# Designing a minibinder against an Olleya lipocalin family protein

The target is a lipocalin family protein from Olleya.

Target sequence: MKKLTLVFSLFSLILFSCGNDDDNGDSITQDPFIATWQYYKYFEDGTEIVLEDCETQSTFQVFENGDFMSTFYELDTNDDCQIEGTTNGTWENVGNGFYSTTFDGETVTSEVHFDGNTLYFEDVDGGITYRDVYIKI

Starting 82-residue minibinder: QEELEKEYLESVERIKKEFQEELKALKEAARKAEAAGEATPEVRRRVNILPGSIIQKYMRRLRAAKREYRRKRKEEKEKLEQ

Co-folded model of the target and the binder:
Amino acid sequence: MKKLTLVFSLFSLILFSCGNDDDNGDSITQDPFIATWQYYKYFEDGTEIVLEDCETQSTFQVFENGDFMSTFYELDTNDDCQIEGTTNGTWENVGNGFYSTTFDGETVTSEVHFDGNTLYFEDVDGGITYRDVYIKI
Amino acid sequence: QEELEKEYLESVERIKKEFQEELKALKEAARKAEAAGEATPEVRRRVNILPGSIIQKYMRRLRAAKREYRRKRKEEKEKLEQ
Repeated sequence: MKKLTLVFSLFSLILFSCGNDDDNGDSITQDPFIATWQYYKYFEDGTEIVLEDCETQSTFQVFENGDFMSTFYELDTNDDCQIEGTTNGTWENVGNGFYSTTFDGETVTSEVHFDGNTLYFEDVDGGITYRDVYIKI
Repeated sequence: QEELEKEYLESVERIKKEFQEELKALKEAARKAEAAGEATPEVRRRVNILPGSIIQKYMRRLRAAKREYRRKRKEEKEKLEQ
């Protein structure tokens, strides 16, 4: 199946990993990652790049039972809003702000930064800092 | 226009190929470190776990290619309507 790019291109990119020996003391109430998160804002070097309305329909859900699912939307080449891809997998809190997801046998790990009712992840590529922000709904 | 679309699809395939090559190189580097007895717990995690930053890089490149194609197609359409 040559649709690996769709699976790879979904919200699995914001997450990965697992199997770390360090069980980093989850809160006895509930992991803050457990919620439905909606794509909210995007920044390059601190400058907001305004998302298309289509893109803000993108969500991912983190379930208490360890399941993870996402739906990503993007304008197609005809400017019509389409589902770019979906994923179903699992997640794990691996400690120190790091979370993992596993999809199709691949595990991805990312640092998640919580800020009130939002979270973001961030990476640097080519000297530019990229930030994707999600809001709890 | 078919020429613009072909260029876009070739860009997508090139980006996908580069991603697969970078993943392969990452896994090979981690394997070599382990074989040389230099594998730390962090290195072992990288062999089996992909850093999200690599995936984000290639996702952004795919988005950029699509945006560029949409921009060029719009410009070409506007020229034909003149």

All structures here are computed, and every binding outcome is a prediction drawn from them rather than a measurement.

## Tyr58→Phe and Lys66→His

Both changes fall in the binder's second helix. Tyr58 has no steady contact, while Lys66 forms salt bridges with target Glu74 and Glu84 and hydrogen-bonds to the Leu75 backbone. The prediction is reduced binding, and the variant cannot be placed reliably. A short, mostly neutral histidine probably cannot serve those carboxylates, although the changes are not separated.

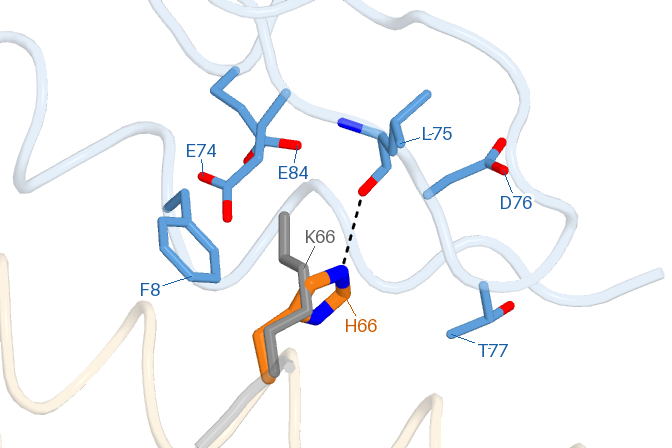
Lys66→His near target Glu74, Leu75 and Glu84, with the old side chain gray, the new one orange and target residues blue. In every panel, a dashed line is a polar contact in that particular model; some don't hold up in repeat predictions, and the text doesn't count them.

## Lys57→Tyr

Lys57, also in helix 2, rests against target Asp125. The variant is predicted to fall far short of the baseline, still the starting design. No dependable pose emerges. An aromatic ring may suit this acidic spot poorly compared with a flexible, charged chain.

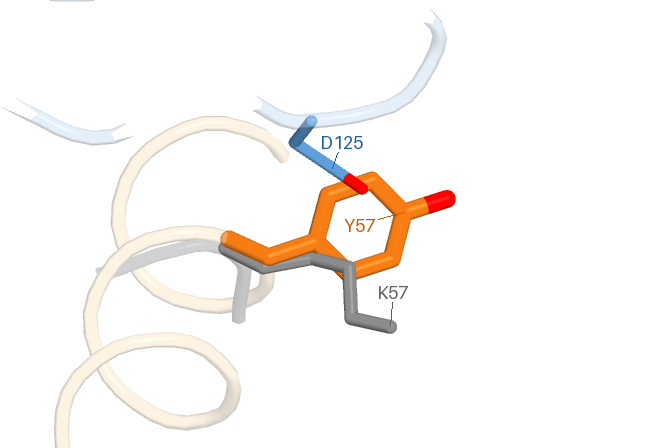
Lys57→Tyr beside target Asp125.

## Arg60→Tyr and Arg70→Lys

In helix 2, Arg60 pairs with target Asp123 and Asp125 and lies against Tyr130. Arg70 pairs with target Asp79 and touches Leu75 and Thr77. With these changes, predicted binding gets much worse and the docking becomes uncertain. Losing the charge at 60 is a plausible cause, but lysine's shorter reach at 70 could contribute.

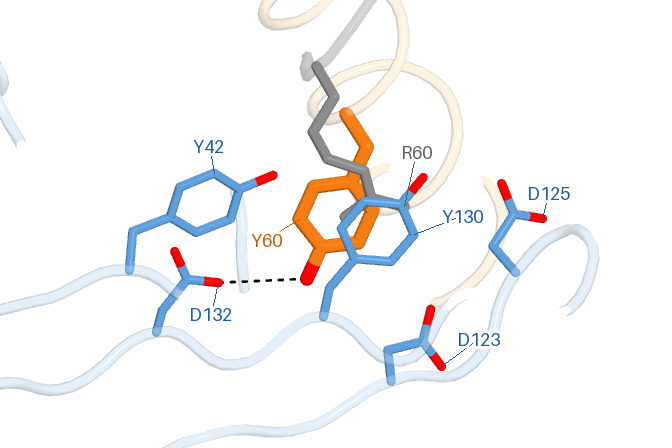
Arg60→Tyr among target Asp123, Asp125 and Tyr130.

## Tyr8→His

Tyr8, in helix 1, leans on the target's loop residue Thr77. Set against the baseline, this variant is a weaker predicted binder. His8 finds no steady partner, the binder shifts, and its Arg70 and Arg73 lose contacts with target Thr77 and Asn78, though Asn48 gains a backbone bond to target Thr109. The larger ring may help hold that loop.

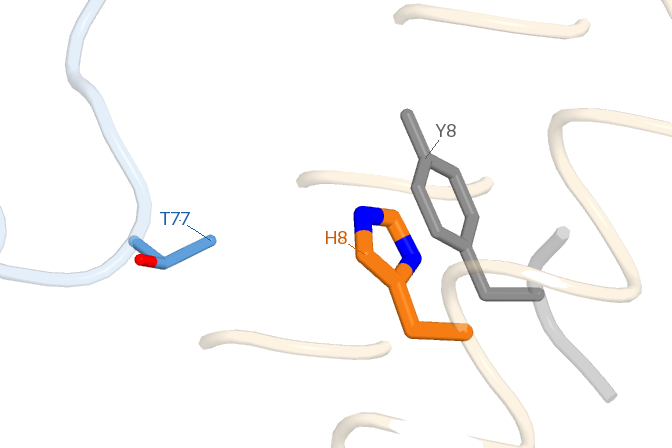
Tyr8→His beside target Thr77.

## Lys16→Glu and Arg45→Ile

Lys16 in helix 1 has no steady contact, and Arg45 in helix 2 hydrogen-bonds to target Asn20. The pair is predicted to enhance binding and becomes the baseline. Glu16 touches target Val7, while Ile45 has no lasting partner. Elsewhere, binder Met59 reaches target Phe72 and Arg70 gains a salt bridge to target Glu52. The benefit may be indirect, and neither change can claim it alone.

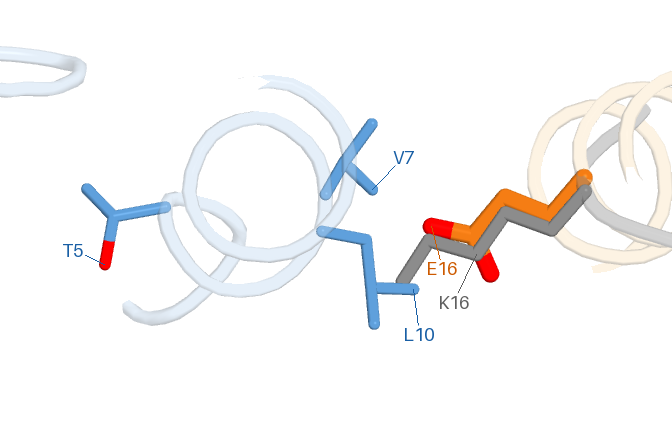
Lys16→Glu near target Thr5, Val7 and Leu10.

## Leu50→Phe

Leu50 in helix 2 makes backbone hydrogen bonds to the target strand at Thr107 and Thr109, and touches Val108. The variant underperforms the baseline in prediction. Phe50 nestles among target Phe33, Thr101, Val108, Ser110 and Phe121, but the binder moves and the backbone bonds go, as does one from its Gly52. The ring apparently gains burial at the expense of strand pairing.

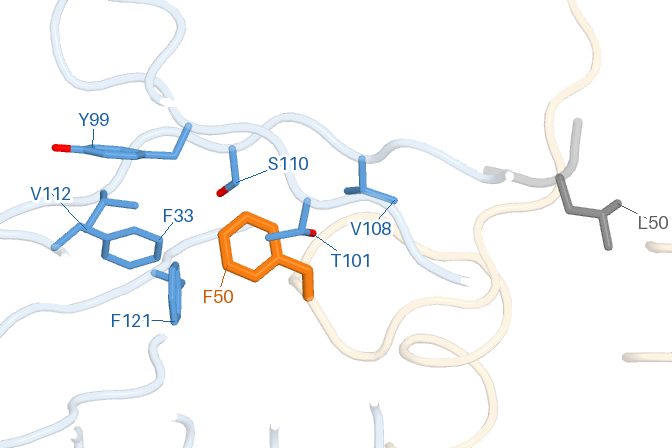
Leu50→Phe near target Phe33, Val108 and Phe121, with the old binder laid onto the new pose.

## Tyr8→Glu and Lys57→Leu

Tyr8 now touches target Leu4 as well as Thr77, and Lys57 still meets target Asp125. Modelled binding gets far worse, with no trustworthy pose. Both positions have already proved sensitive, so losing the ring, the positive charge or both could be responsible.

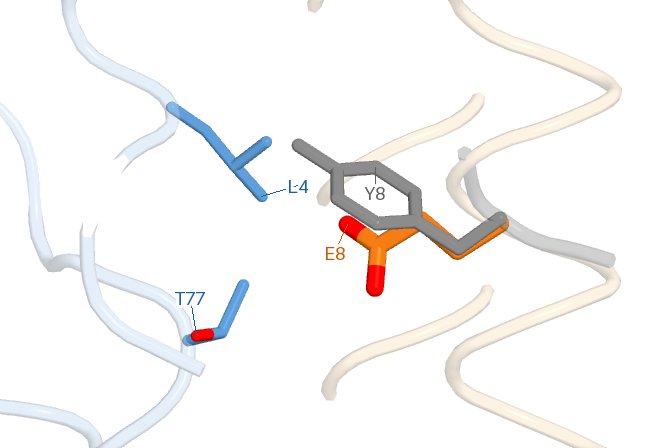
Tyr8→Glu near target Leu4 and Thr77, with the variant laid onto the earlier pose.

## Met59→Lys and Lys66→Leu

Met59 in helix 2 lies against target Phe8, Phe11 and Phe72, while Lys66 holds target Glu74 and Glu84. This variant is expected to bind more weakly than the baseline. Lys59 keeps only Phe11, Leu66 touches target Glu74 and Thr77 without salt bridges, and binder Leu50 loses its strand bonds. Each change looks mismatched: a charge among aromatics, and a hydrocarbon among acids.

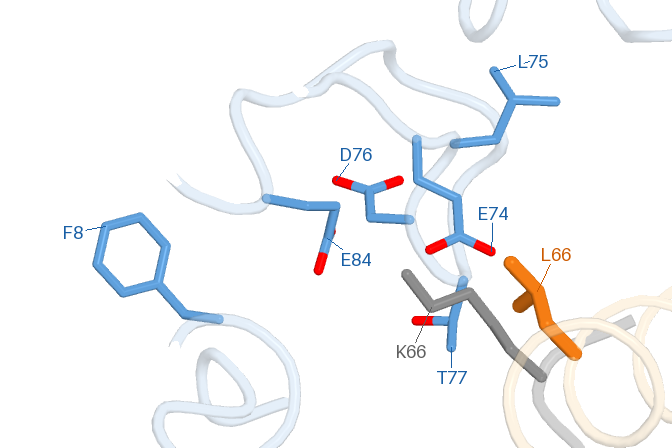
Lys66→Leu near target Glu74, Thr77 and Glu84.

## Lys27→Phe

Lys27 in helix 1 forms a salt bridge with target Glu106. The computed effect is reduced binding. Phe27 has no steady contact and the binder docks differently, suggesting that the charge pair helps set its orientation.

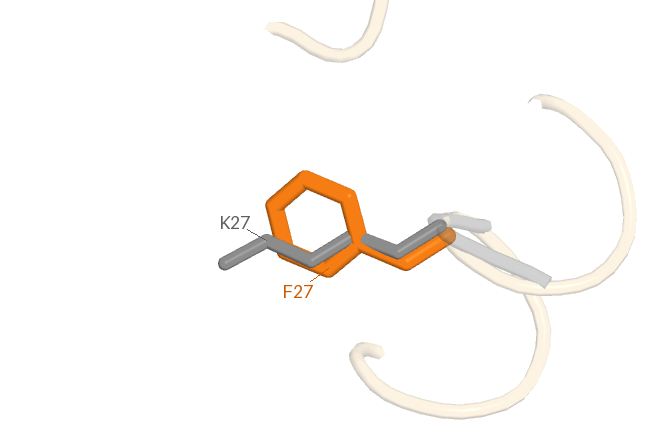
Lys27→Phe, with the old binder laid onto the new pose and no target residue close enough to draw.

## Ile49→Phe

Ile49 in helix 2 lies along target Thr107, Val108 and Thr109. The variant is predicted to trail the baseline badly. Phe49 meets target Phe72 instead, and the shifted binder loses both Leu50's backbone bonds and Lys27's salt bridge. A compact, branched side chain probably fits this strand better than a ring.

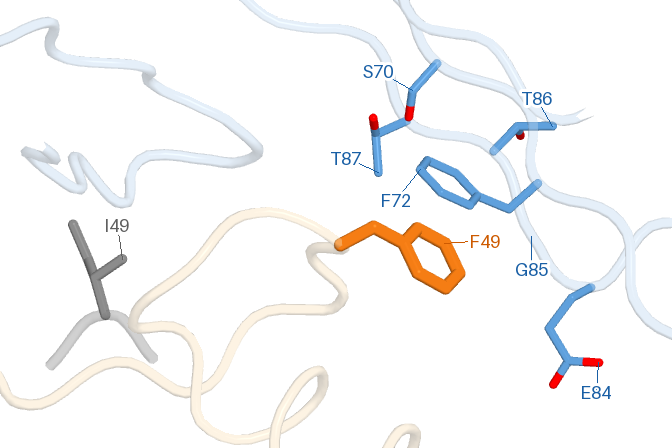
Ile49→Phe near target Phe72, with the old binder laid onto the new pose.

## Lys57→Asp

This change reverses the binder's charge next to target Asp125. Predicted binding gets worse. Asp57 still touches Asp125, like charge against like, and binder Arg61 loses its salt bridge to that residue. Repulsion is likely, yet neutral tyrosine cost more on the starting design, so shape presumably matters too.

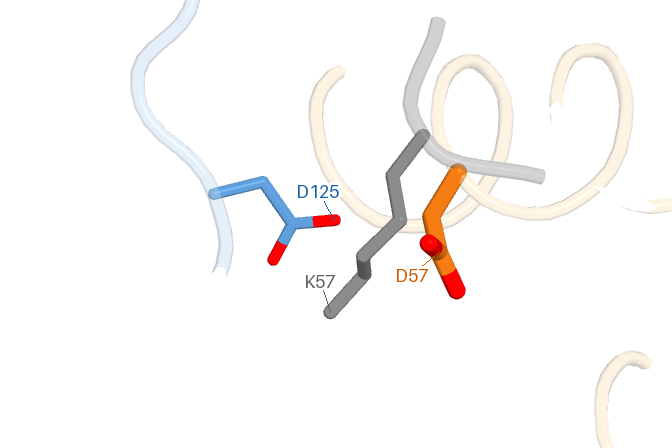
Lys57→Asp beside target Asp125.

## Phe19→Lys and Lys57→Tyr

Phe19 in helix 1 contacts target Phe11 and Ile14, and Lys57 contacts target Asp125. Against the baseline, this is a much weaker predicted binder. Lys19 leaves the hydrophobic patch, Tyr57 stays by Asp125, and the pose slips. Tyr57 was very costly alone, so the share due to Lys19 is unclear.

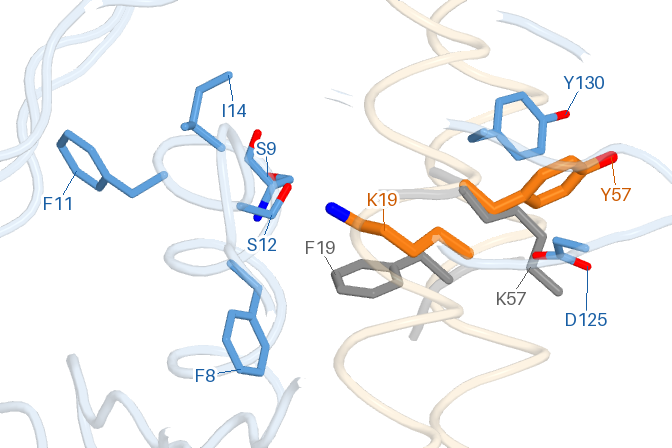
Phe19→Lys and Lys57→Tyr with target Phe11, Ile14 and Asp125.

## Glu16→Lys and Lys57→Pro

Glu16, which touches target Val7, reverts to lysine, while proline replaces the lysine beside target Asp125. The prediction is sharply reduced binding. Lys16 has no steady partner, and although Pro57 still touches Asp125, the binder shifts and its Tyr8, Lys27 and Ile49 lose contacts. Proline may distort helix 2, but the reversion could also matter.

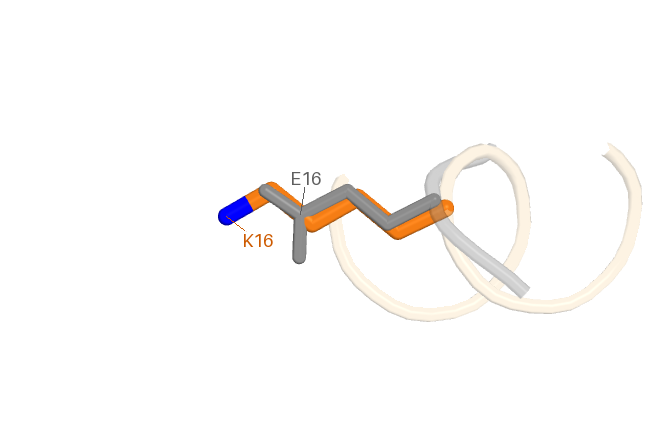
Glu16→Lys, with the old binder laid onto the new pose and no target residue close enough to draw.

## Gln56→Arg

Gln56 in helix 2 only grazes target Asp123 and Asp132. The variant is predicted to outperform the baseline and takes its place. Arg56 forms a salt bridge with target Asp123, hydrogen-bonds to Ser110 and lies against Phe121. Its length and charge seem to turn a near miss into a real anchor.

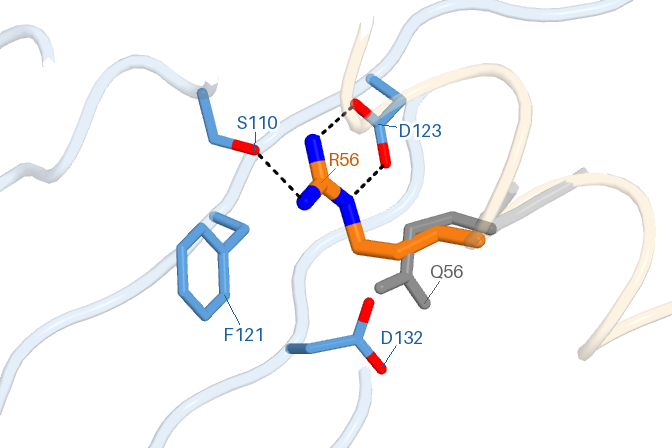
Gln56→Arg among target Ser110, Phe121, Asp123 and Asp132.

## Arg67→Glu and Arg70→Val

In helix 2, Arg67 pairs with target Glu55, and Arg70 with target Glu52 and Asp79. Here, computed binding gets far worse and no reliable pose is found. Reversing one charge and removing the other probably undoes the match to this acidic region, though their shares are unknown.

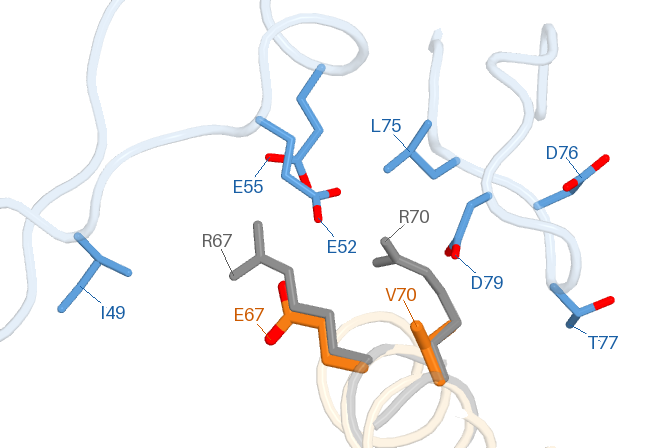
Arg67→Glu and Arg70→Val near target Glu52, Glu55 and Asp79, with the variant laid onto the earlier pose.

## Ala29→Glu and Arg46→Glu

Neither Ala29 in helix 1 nor Arg46 in helix 2 steadily touches the target. The variant is predicted to be about equivalent to the baseline, and is not kept. Neither glutamate makes a lasting contact, so negative charge seems tolerable away from the interface.

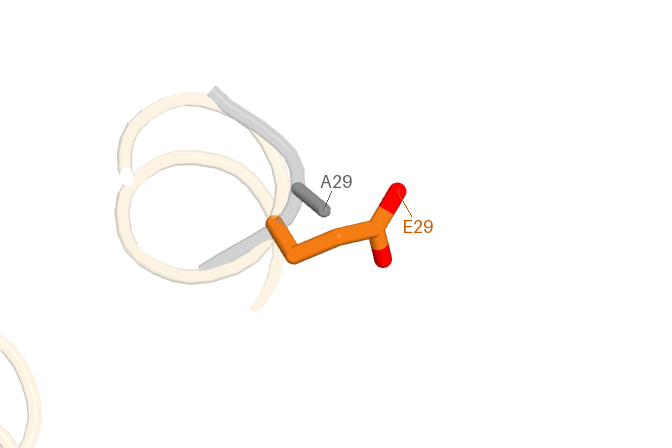
Ala29→Glu, with no target residue close enough to draw.

## Pro51→Leu and Ser53→Gln

In helix 2, Pro51 brushes target Val108 and Thr109, and Ser53 sits against target Asp123. Together the changes enhance predicted binding and give a new baseline. Leu51 settles on Val108, while Gln53 hardly reaches Asp123. The pose shifts: binder Leu50 gives up its backbone bonds, and Asn48 lies along the target strand, bonding to Thr109. That bond also appeared in weaker variants, so leucine's packing or a freer backbone may matter more, though neither change is isolated.

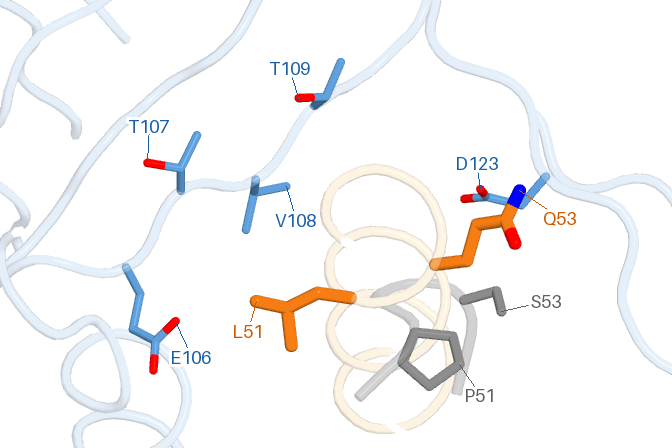
Pro51→Leu and Ser53→Gln near target Val108, Thr109 and Asp123.

## Phe19→Val and Leu23→Tyr

In helix 1, Phe19 now contacts target Leu10 and Leu13, while Leu23 has no steady partner. Predicted binding parallels the baseline, which stays. Val19 touches target Phe11, and Tyr23 reaches target Leu10 and hydrogen-bonds to Glu106. The new ring may compensate for the lost one.

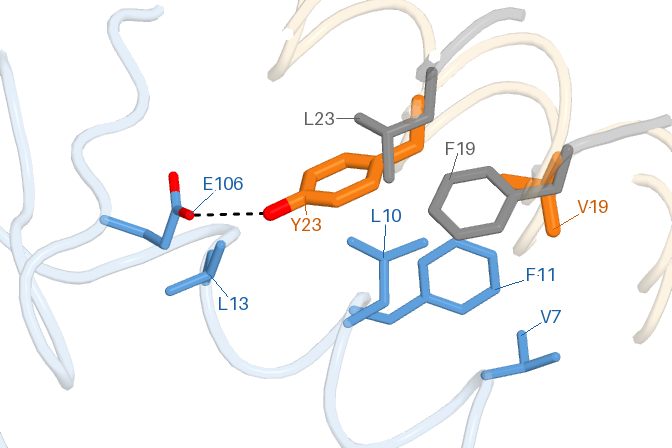
Phe19→Val and Leu23→Tyr near target Leu10, Phe11 and Glu106.

## The resulting design

The best design carries Lys16→Glu, Arg45→Ile, Pro51→Leu, Ser53→Gln and Gln56→Arg. Its interface is confidently modelled, and its predicted binding is far better than at the start.

Final sequence: QEELEKEYLESVERIEKEFQEELKALKEAARKAEAAGEATPEVRIRVNILLGQIIRKYMRRLRAAKREYRRKRKEEKEKLEQ

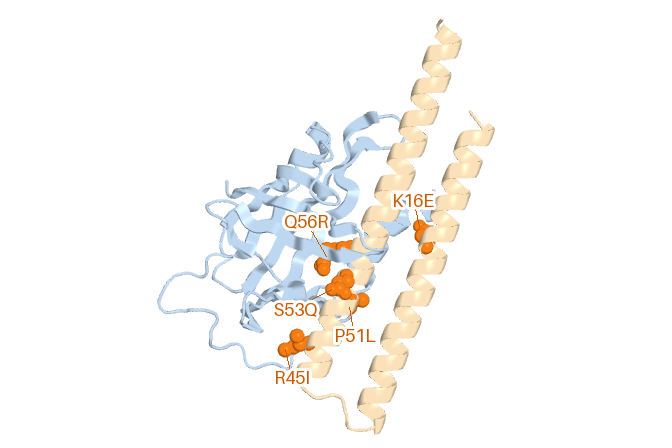
The final complex, target pale blue and binder pale orange, with side chains that differ from the start as orange spheres.

## What this target wants

The predictions favor long, positive side chains along helix 2. Binder Arg56 and Arg60 serve target Asp123, Lys57 and Arg61 meet Asp125, Lys66 holds Glu74 and Glu84, and Arg70 holds Glu52 and Asp79. In helix 1, Lys27 pairs with target Glu106.

They also favor close packing and backbone pairing along target Thr107 to Thr109, supplied by binder Asn48, Ile49 and Leu51. Binder Tyr8 offers a ring to target Leu4 and Thr77, while Phe19 and Met59 cover hydrophobic residues near the target's N-terminus.

The models argue against phenylalanine at binder positions 27, 49 or 50, against replacing Tyr8 or Lys57, and against stripping positive charge from the acid-facing positions. New contacts seem to help only when the rest of the interface stays well seated.